Reading a helical minibinder against a RelE/ParE family toxin

This site poses a problem of mixed chemistry: greasy and aromatic side chains lie beside charged ones and stretches of loop backbone, so a binder has to cover the former without stranding polar groups. The target is a type II toxin-antitoxin system RelE/ParE family toxin from Balneolaceae, and the binder is a 79-residue minibinder with two helices joined by a loop. All structures and binding outcomes here are computational estimates, and none has been measured.

Target sequence: MAEKLPVIWSRESSAKVEEIKAYLLEEWSKKEVESFLKELKSFEDRIELFPKLYPASQKRSNMRKAVITKQQSVIYQVLESTIQIVTILDNRQDN

Starting binder: DEEEEAELEEELEELKKKLIDLRKQMDKMEKQAAKINKSIDYGDDGYEEYSALEKQFDDLIKQYNYVRERYEELKRALQ

Predicted complex (target, then binder):
Amino acid sequence: MAEKLPVIWSRESSAKVEEIKAYLLEEWSKKEVESFLKELKSFEDRIELFPKLYPASQKRSNMRKAVITKQQSVIYQVLESTIQIVTILDNRQDN
Amino acid sequence: DEEEEAELEEELEELKKKLIDLRKQMDKMEKQAAKINKSIDYGDDGYEEYSALEKQFDDLIKQYNYVRERYEELKRALQ
């Protein structure tokens, strides 16, 4: 049976989540915040069981990129016993 | 009692069969995701196709976790 790997959020990735939540609440509403958090939880549930579900980074094979919304992507790393969330990319910041 | 244990063992076997079937469906879907990932190179089109697949995957994960929890509970009760 598939075993779950613990998902570890770095301090940087956690801070990025809070930044995105603040933006969504300020510019949109609590409903958008809740939707974003639901997408993150769904993402966690997927990679806990299938760590290699999302494509590997072209630059590094041990890093993977998951598009979770049109505006946000999660960069994560599959290690021997854990999954490390490295950062969240926010397309609003791209020129 | 023996009748109750036989009924529980039968249920355990049915849950095991369902876990195997769900695993097959998840493996099949992982292959489909891999094909989509190869054809997608960071575009918005890839997002929509992958999102639809993710929804199906979420349904399977929900079923799998529910059945797995039931299976483990029953297995523990029979030991």

Each trial edits the parent, meaning the best design so far, and is compared with it. Edits always refer to binder residues.

Trial 1. Is Arg23→Val affinity-enhancing, affinity-reducing or affinity-neutral? Result: Affinity-neutral, by prediction. In the first helix, Arg23 rests against target Ala2, while valine touches both Met1 and Ala2. A small hydrophobic group appears to serve as well as the long charged one, but no better. The parent stays.

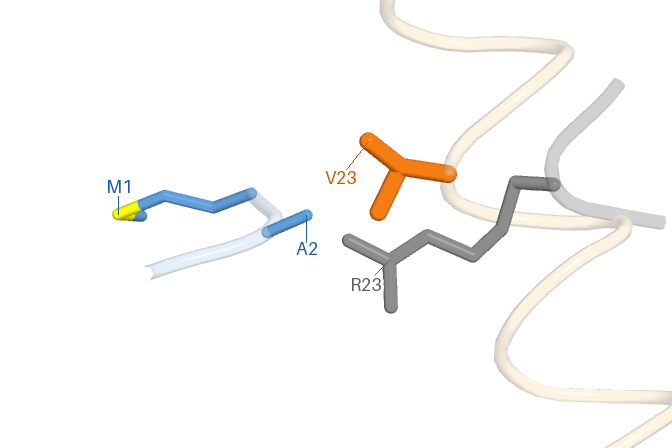
Arg23→Val beside target Met1 and Ala2, with the old side chain gray, the new one orange and target residues blue. Throughout, dashed lines are the polar contacts of just the one model drawn; the text goes by what most predictions agree on, which may be fewer bonds.

Trial 2. What does Arg23→His mean for target engagement? Result: Probably stronger engagement. Where arginine only leans on target Ala2, histidine lies against Met1 and hydrogen-bonds to the Ala2 backbone. Binder Asn65 also gains a hydrogen bond to target Lys4. A compact ring with polar nitrogens plausibly suits this chain end, offering a bond that valine's side chain cannot. His23 is carried forward.

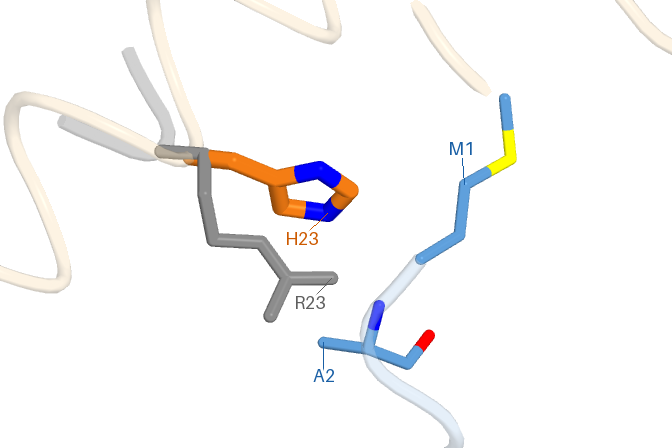
Arg23→His beside target Met1 and Ala2.

Trial 3. Is the variant with Asn37→Val and Asp58→Glu a stronger or weaker binder than the parent? Result: Much weaker, as predicted, with no reliable bound arrangement. In the parent, Asn37 hydrogen-bonds to the backbone of target Leu53 and touches Pro55, while Asp58 forms a salt bridge with target Arg46. Valine lacks the amide, and glutamate's extra length may misplace the charge. Either could be responsible, and both are dropped.

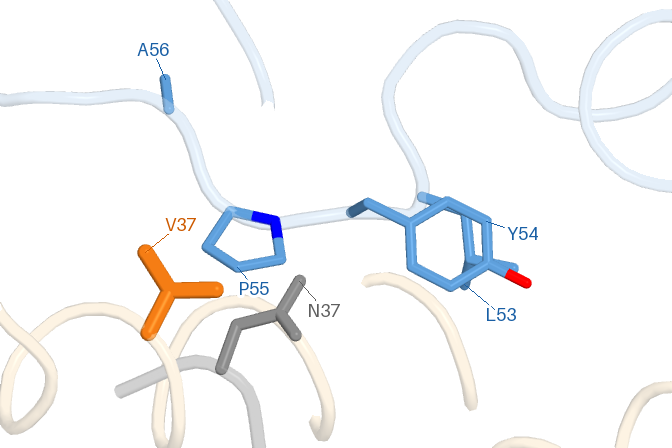
Asn37→Val with target Leu53, Tyr54, Pro55 and Ala56.

Trial 4. Do Ala34→Gln, Glu54→Met and Arg68→Glu make a better or a worse binder? Result: A far better binder, by prediction. Gln34 reaches where alanine did not, hydrogen-bonding to the backbone of target Lys52 and touching Leu53. In the second helix, Met54 stays against target Arg46 but gives up glutamate's salt bridge to it and hydrogen bond to target Tyr54. Glu68 keeps the contact with target Met1 and pairs with Lys4, which arginine would tend to repel.

The binder also shifts, its Tyr50 trading a hydrogen bond with the target Leu53 backbone for one with target Tyr54. No single edit can take the credit, and all three are kept.

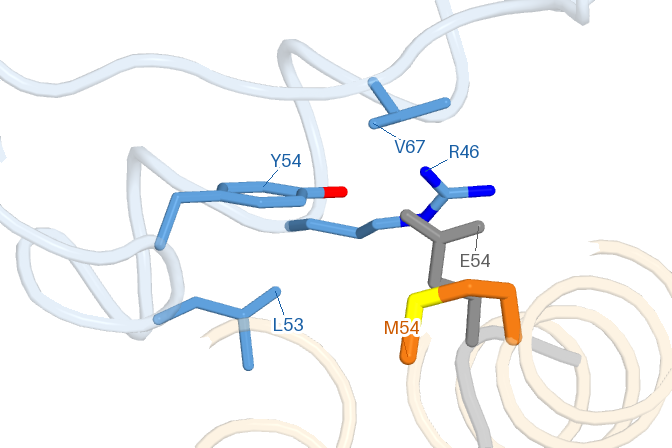
Glu54→Met with target Arg46, Leu53, Tyr54 and Val67.

Trial 5. Would Asn37→Gln, Lys55→Arg and Val67→Ile tighten or loosen the grip on the target? Result: Loosen it, the prediction says. Gln37 touches target Pro55 but loses asparagine's hold on the Leu53 backbone and Tyr54. Binder Tyr50 loses its hydrogen bonds too. Binder positions 55 and 67 make no lasting contact before or after, so the longer amide is the likeliest cause. The parent stays.

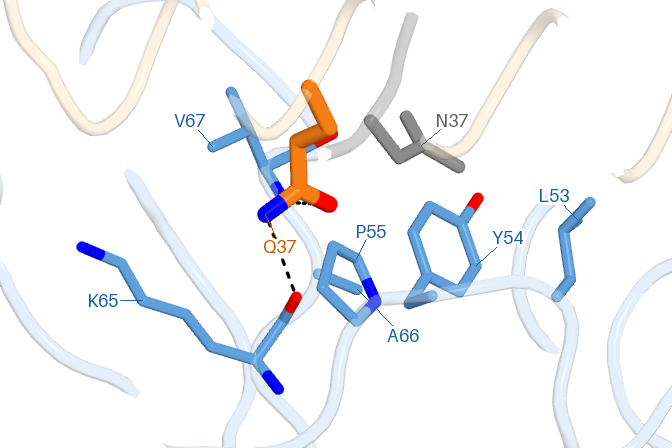
Asn37→Gln with target Leu53, Tyr54, Pro55, Lys65, Ala66 and Val67.

Trial 6. How should Gln56→Ala be categorised for affinity? Result: Predicted to be affinity-neutral. Neither side chain at this second-helix position engages the target, and alanine sits comfortably in helices, so there is little to gain or lose. The edit is not kept.

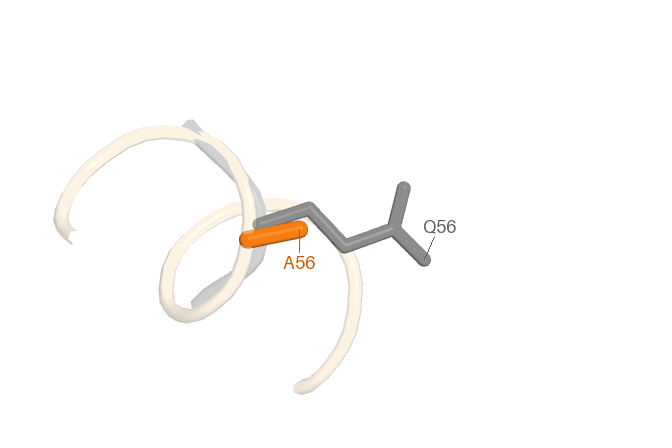
Gln56→Ala, with no target residue close enough to be drawn.

Trial 7. What follows for target engagement from Asp27→Trp and Tyr64→Ile? Result: Probably much weaker engagement. Asp27 only grazes target Phe50, and tryptophan finds no steady partner. Tyr64 hydrogen-bonds to the backbone of target Ala2 and lies against Leu49, whereas isoleucine, shorter and without a hydroxyl, does neither. The salt bridge from binder Glu68 to target Lys4 also goes. Losing tyrosine seems the larger problem, though it is not isolated. Both edits are dropped.

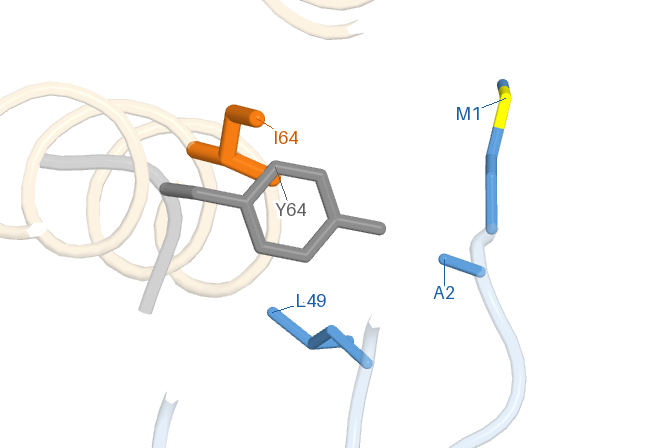
Tyr64→Ile with target Met1, Ala2 and Leu49.

Trial 8. With Asn37→Gln and Tyr64→Ala, is the binder stronger or weaker than the parent? Result: Predicted to be much weaker. Gln37 again exchanges target Leu53 and Tyr54 for Pro55, and binder Gln34 loses its contacts. Alanine cannot reach target Ala2 or Leu49. The drop exceeds that of trial 5, which also has Gln37, strengthening the inference that Tyr64 is an anchor. The parent stays.

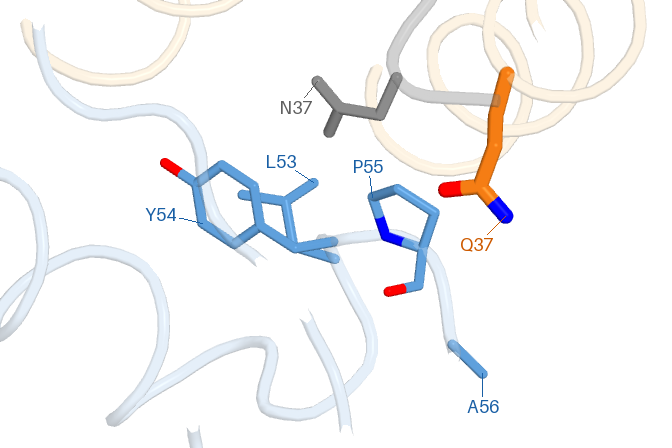
Asn37→Gln with target Leu53, Tyr54, Pro55 and Ala56.

Trial 9. Is the binder better or worse for Gln34→Val, Asn37→Val and Phe57→Asp? Result: Far worse by prediction, and it cannot be placed on the target with any certainty. The valines remove amides that bond to the backbone of target Lys52 and Leu53. Phe57 lies against target Arg46, Phe50 and Leu53, a largely greasy pocket where a small carboxylate would probably be costly to bury. The blame cannot be divided, and none is kept.

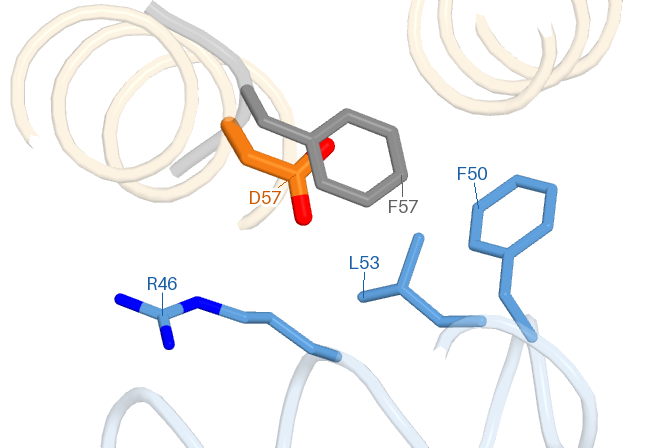
Phe57→Asp, laid onto the parent's pose, with target Arg46, Phe50 and Leu53.

Trial 10. Would Asn37→Gln with Gln56→Ala tighten or loosen the grip? Result: Likely loosen it. Gln37 leaves target Leu53 and Tyr54 to touch Pro55, Ala66 and Val67 and to bond with the backbone of Lys65 and Val67. Meanwhile binder Tyr50 loses target Tyr54. Ala56 still touches nothing and is neutral alone, which points to Gln37: its new contacts apparently do not repay those disturbed in this parent. Neither edit is kept.

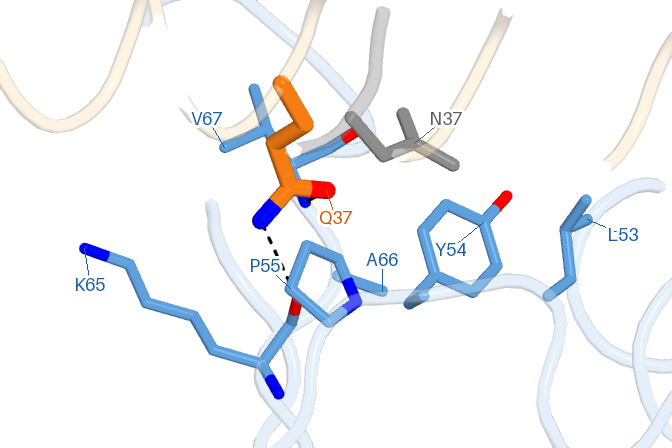
Asn37→Gln with target Leu53, Tyr54, Pro55, Lys65, Ala66 and Val67.

Trial 11. Do Tyr42→Phe and Met54→Trp enhance affinity, reduce it or leave it alone? Result: Affinity-reducing, as modelled. In the binder's loop, Phe42 keeps tyrosine's contact with target Val67 and adds Lys65. Trp54 extends beyond target Arg46 to Leu53 and Tyr54, but binder Tyr50 loses its contact and hydrogen bond with that same Tyr54. The bulky indole may be crowding out a useful neighbour. The parent stays.

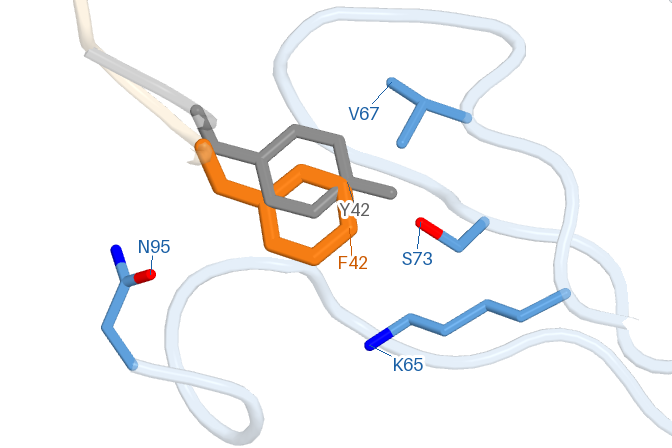
Tyr42→Phe with target Lys65, Val67, Ser73 and Asn95.

Trial 12. What consequence do Glu30→Val and Tyr42→Asp have for engagement? Result: Probably no change. Val30 keeps glutamate's contact with target Phe50 and adds Leu53, while Asp42 gives up target Val67. A gain may offset a loss, or both may matter little. The edits are not kept.

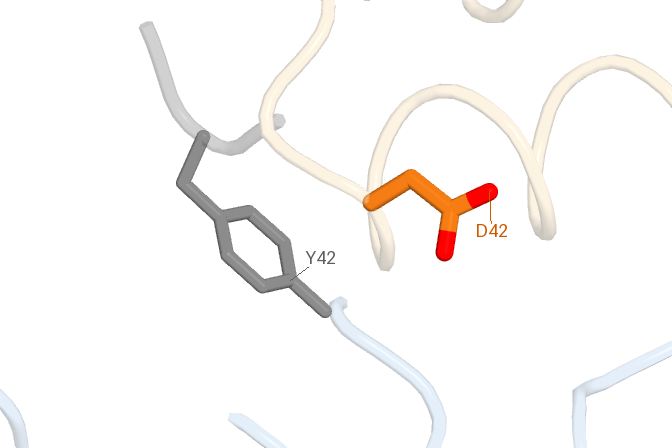
Tyr42→Asp, with the old binder laid onto the new pose and no target residue close enough to be drawn.

Trial 13. Is the variant with Asn37→Gln, Gly43→Pro and Tyr50→Phe stronger or weaker than the parent? Result: Stronger, by prediction. This time Gln37 preserves asparagine's bond to the target Leu53 backbone and its contact with Tyr54, and adds Pro55. Binder Phe50 still lies against target Tyr54, though without tyrosine's hydrogen bonds or its contact with target Val67. Pro43, like glycine, has no steady contact here but may stiffen the loop. Glutamine's fit thus seems to depend on its neighbours. All three edits are carried forward.

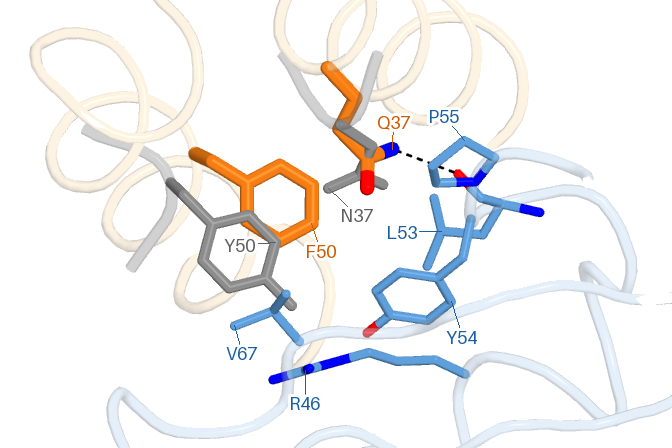
Asn37→Gln and Tyr50→Phe with target Arg46, Leu53, Tyr54, Pro55 and Val67.

Trial 14. Do Asp27→Glu and Ser51→Met turn this into a better or a worse binder? Result: A better binder, as computed. Glutamate's extra methylene turns a glancing touch on target Phe50 into real packing. Met51 just brushes target Glu39 and Arg46, which serine does not engage. Both new residues also favor helices more than the old ones, which may help, since the contact changes are modest. Both are kept.

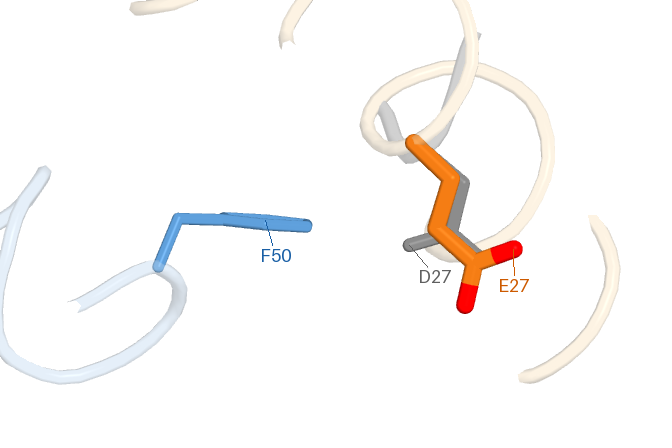
Asp27→Glu beside target Phe50.

Trial 15. Would Glu69→Lys tighten or loosen the grip? Result: Neither, likely. This second-helix position has no lasting target contact with either charge. Elsewhere, binder Tyr42 regains target Val67 and binder Glu27 slips off target Phe50, with no net predicted effect. The parent stays.

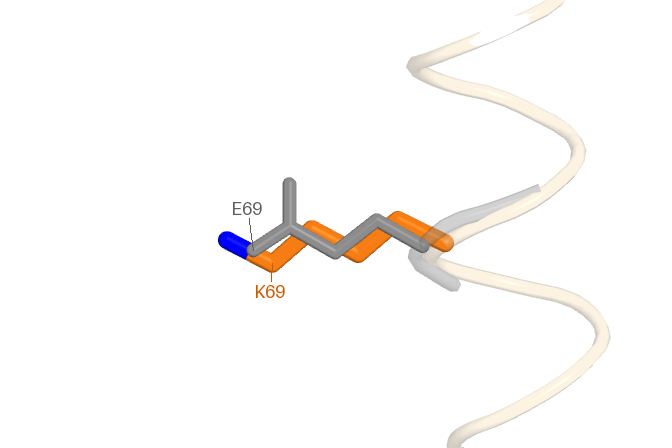
Glu69→Lys, with no target residue close enough to be drawn.

Trial 16. In which affinity category do Glu30→Lys, Glu48→Asp and Asn65→Ser belong? Result: Strongly affinity-reducing, by prediction. Lys30 keeps target Leu53 but loses target Phe50, and brings positive charge toward a loop that carries Lys52. Ser65 loses asparagine's hydrogen bond to target Lys4, while position 48 skims target Lys70 either way. Binder Gln37 also lets go of target Leu53 and Tyr54. The damage may be cumulative, and all three are dropped.

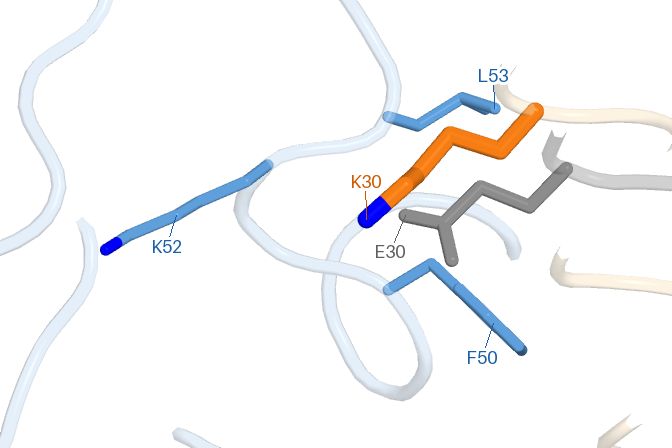
Glu30→Lys with target Phe50, Lys52 and Leu53.

Trial 17. What do Glu48→Tyr, Ile61→Arg and Asn65→Tyr imply for engagement? Result: Probably much weaker engagement. Tyr48 turns a faint touch on target Lys70 into packing and a hydrogen bond. Arg61 forms a salt bridge with target Asp45 but abandons isoleucine's contacts with Arg46 and Leu49. Tyr65 leans on target Lys4 without asparagine's hydrogen bond. The new polar links apparently cannot make up for these losses, and the parent stays.

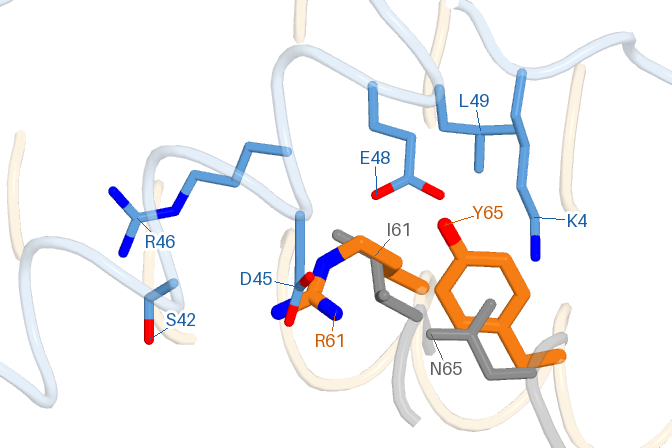
Ile61→Arg and Asn65→Tyr with target Lys4, Ser42, Asp45, Arg46, Glu48 and Leu49.

Trial 18. Do Glu30→Gln, Ile61→Leu and Glu68→Pro give a stronger or weaker binder than the parent? Result: Much weaker, the prediction says. Gln30 keeps target Leu53 but trades target Phe50 for Lys52. Leu61 retains isoleucine's partners and adds target Phe50. Pro68 loses the salt bridge to target Lys4 and probably distorts the second helix, making it the leading suspect, though not an isolated one. None is kept.

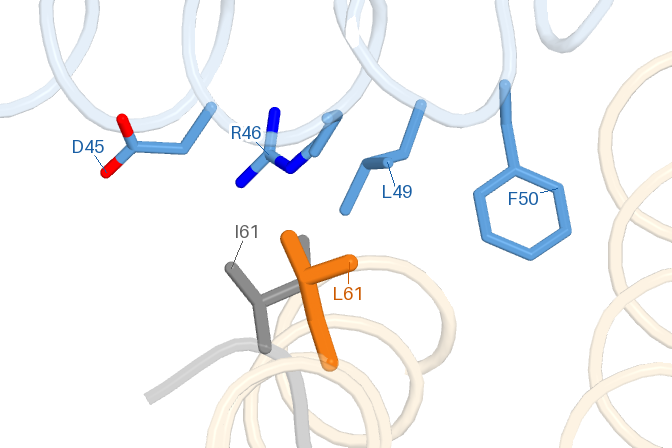
Ile61→Leu with target Asp45, Arg46, Leu49 and Phe50.

The best design overall comes from trial 14. It is predicted to bind far better than the start, with a confidently modelled interface, and carries Arg23→His, Asp27→Glu, Ala34→Gln, Asn37→Gln, Gly43→Pro, Tyr50→Phe, Ser51→Met, Glu54→Met and Arg68→Glu.

Final binder: DEEEEAELEEELEELKKKLIDLHKQMEKMEKQAQKIQKSIDYPDDGYEEFMALMKQFDDLIKQYNYVEERYEELKRALQ

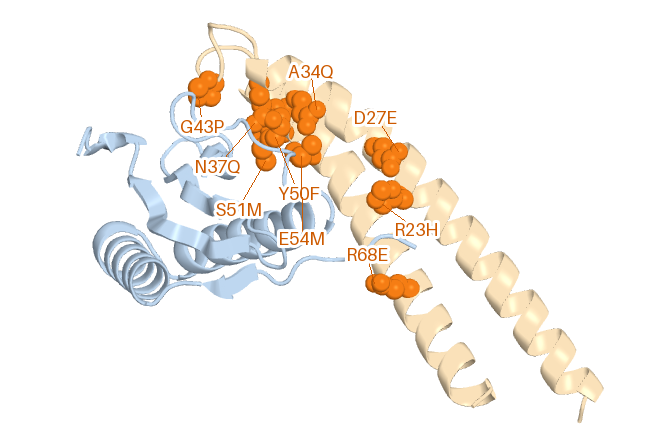
The whole final complex, with the target pale blue, the binder pale orange and side chains that differ from the start as orange spheres.

For this target, the predictions favor covering its Leu49, Phe50, Leu53 and Tyr54 with hydrophobic binder residues: Met26, Phe50, Met54, Phe57 and Ile61, helped by the carbon stems of Glu27 and Glu30. They favor amides at binder positions 34 and 37 for the backbone of target Lys52 and Leu53, with glutamine at 37 succeeding only alongside Pro43 and Phe50. Around the target's N-terminus they favor binder His23 and Tyr64 at Ala2, and Asn65 and Glu68 at Lys4. Binder Asp58 pairs with target Arg46, and at the edges binder Leu19 and Tyr71 cover target Met1 while Pro43 and Tyr47 meet target Val67.

The predictions disfavor designs that replace binder Tyr64 with a smaller aliphatic residue, put valine at 37, charge at 57 or 61, tryptophan at 54 or proline at 68, or give up a bond to target Lys4. These warnings come from combined edits, so each remains an inference. Positions 56 and 69 appear tolerant, and added contacts seem to help only when the existing anchors stay in place.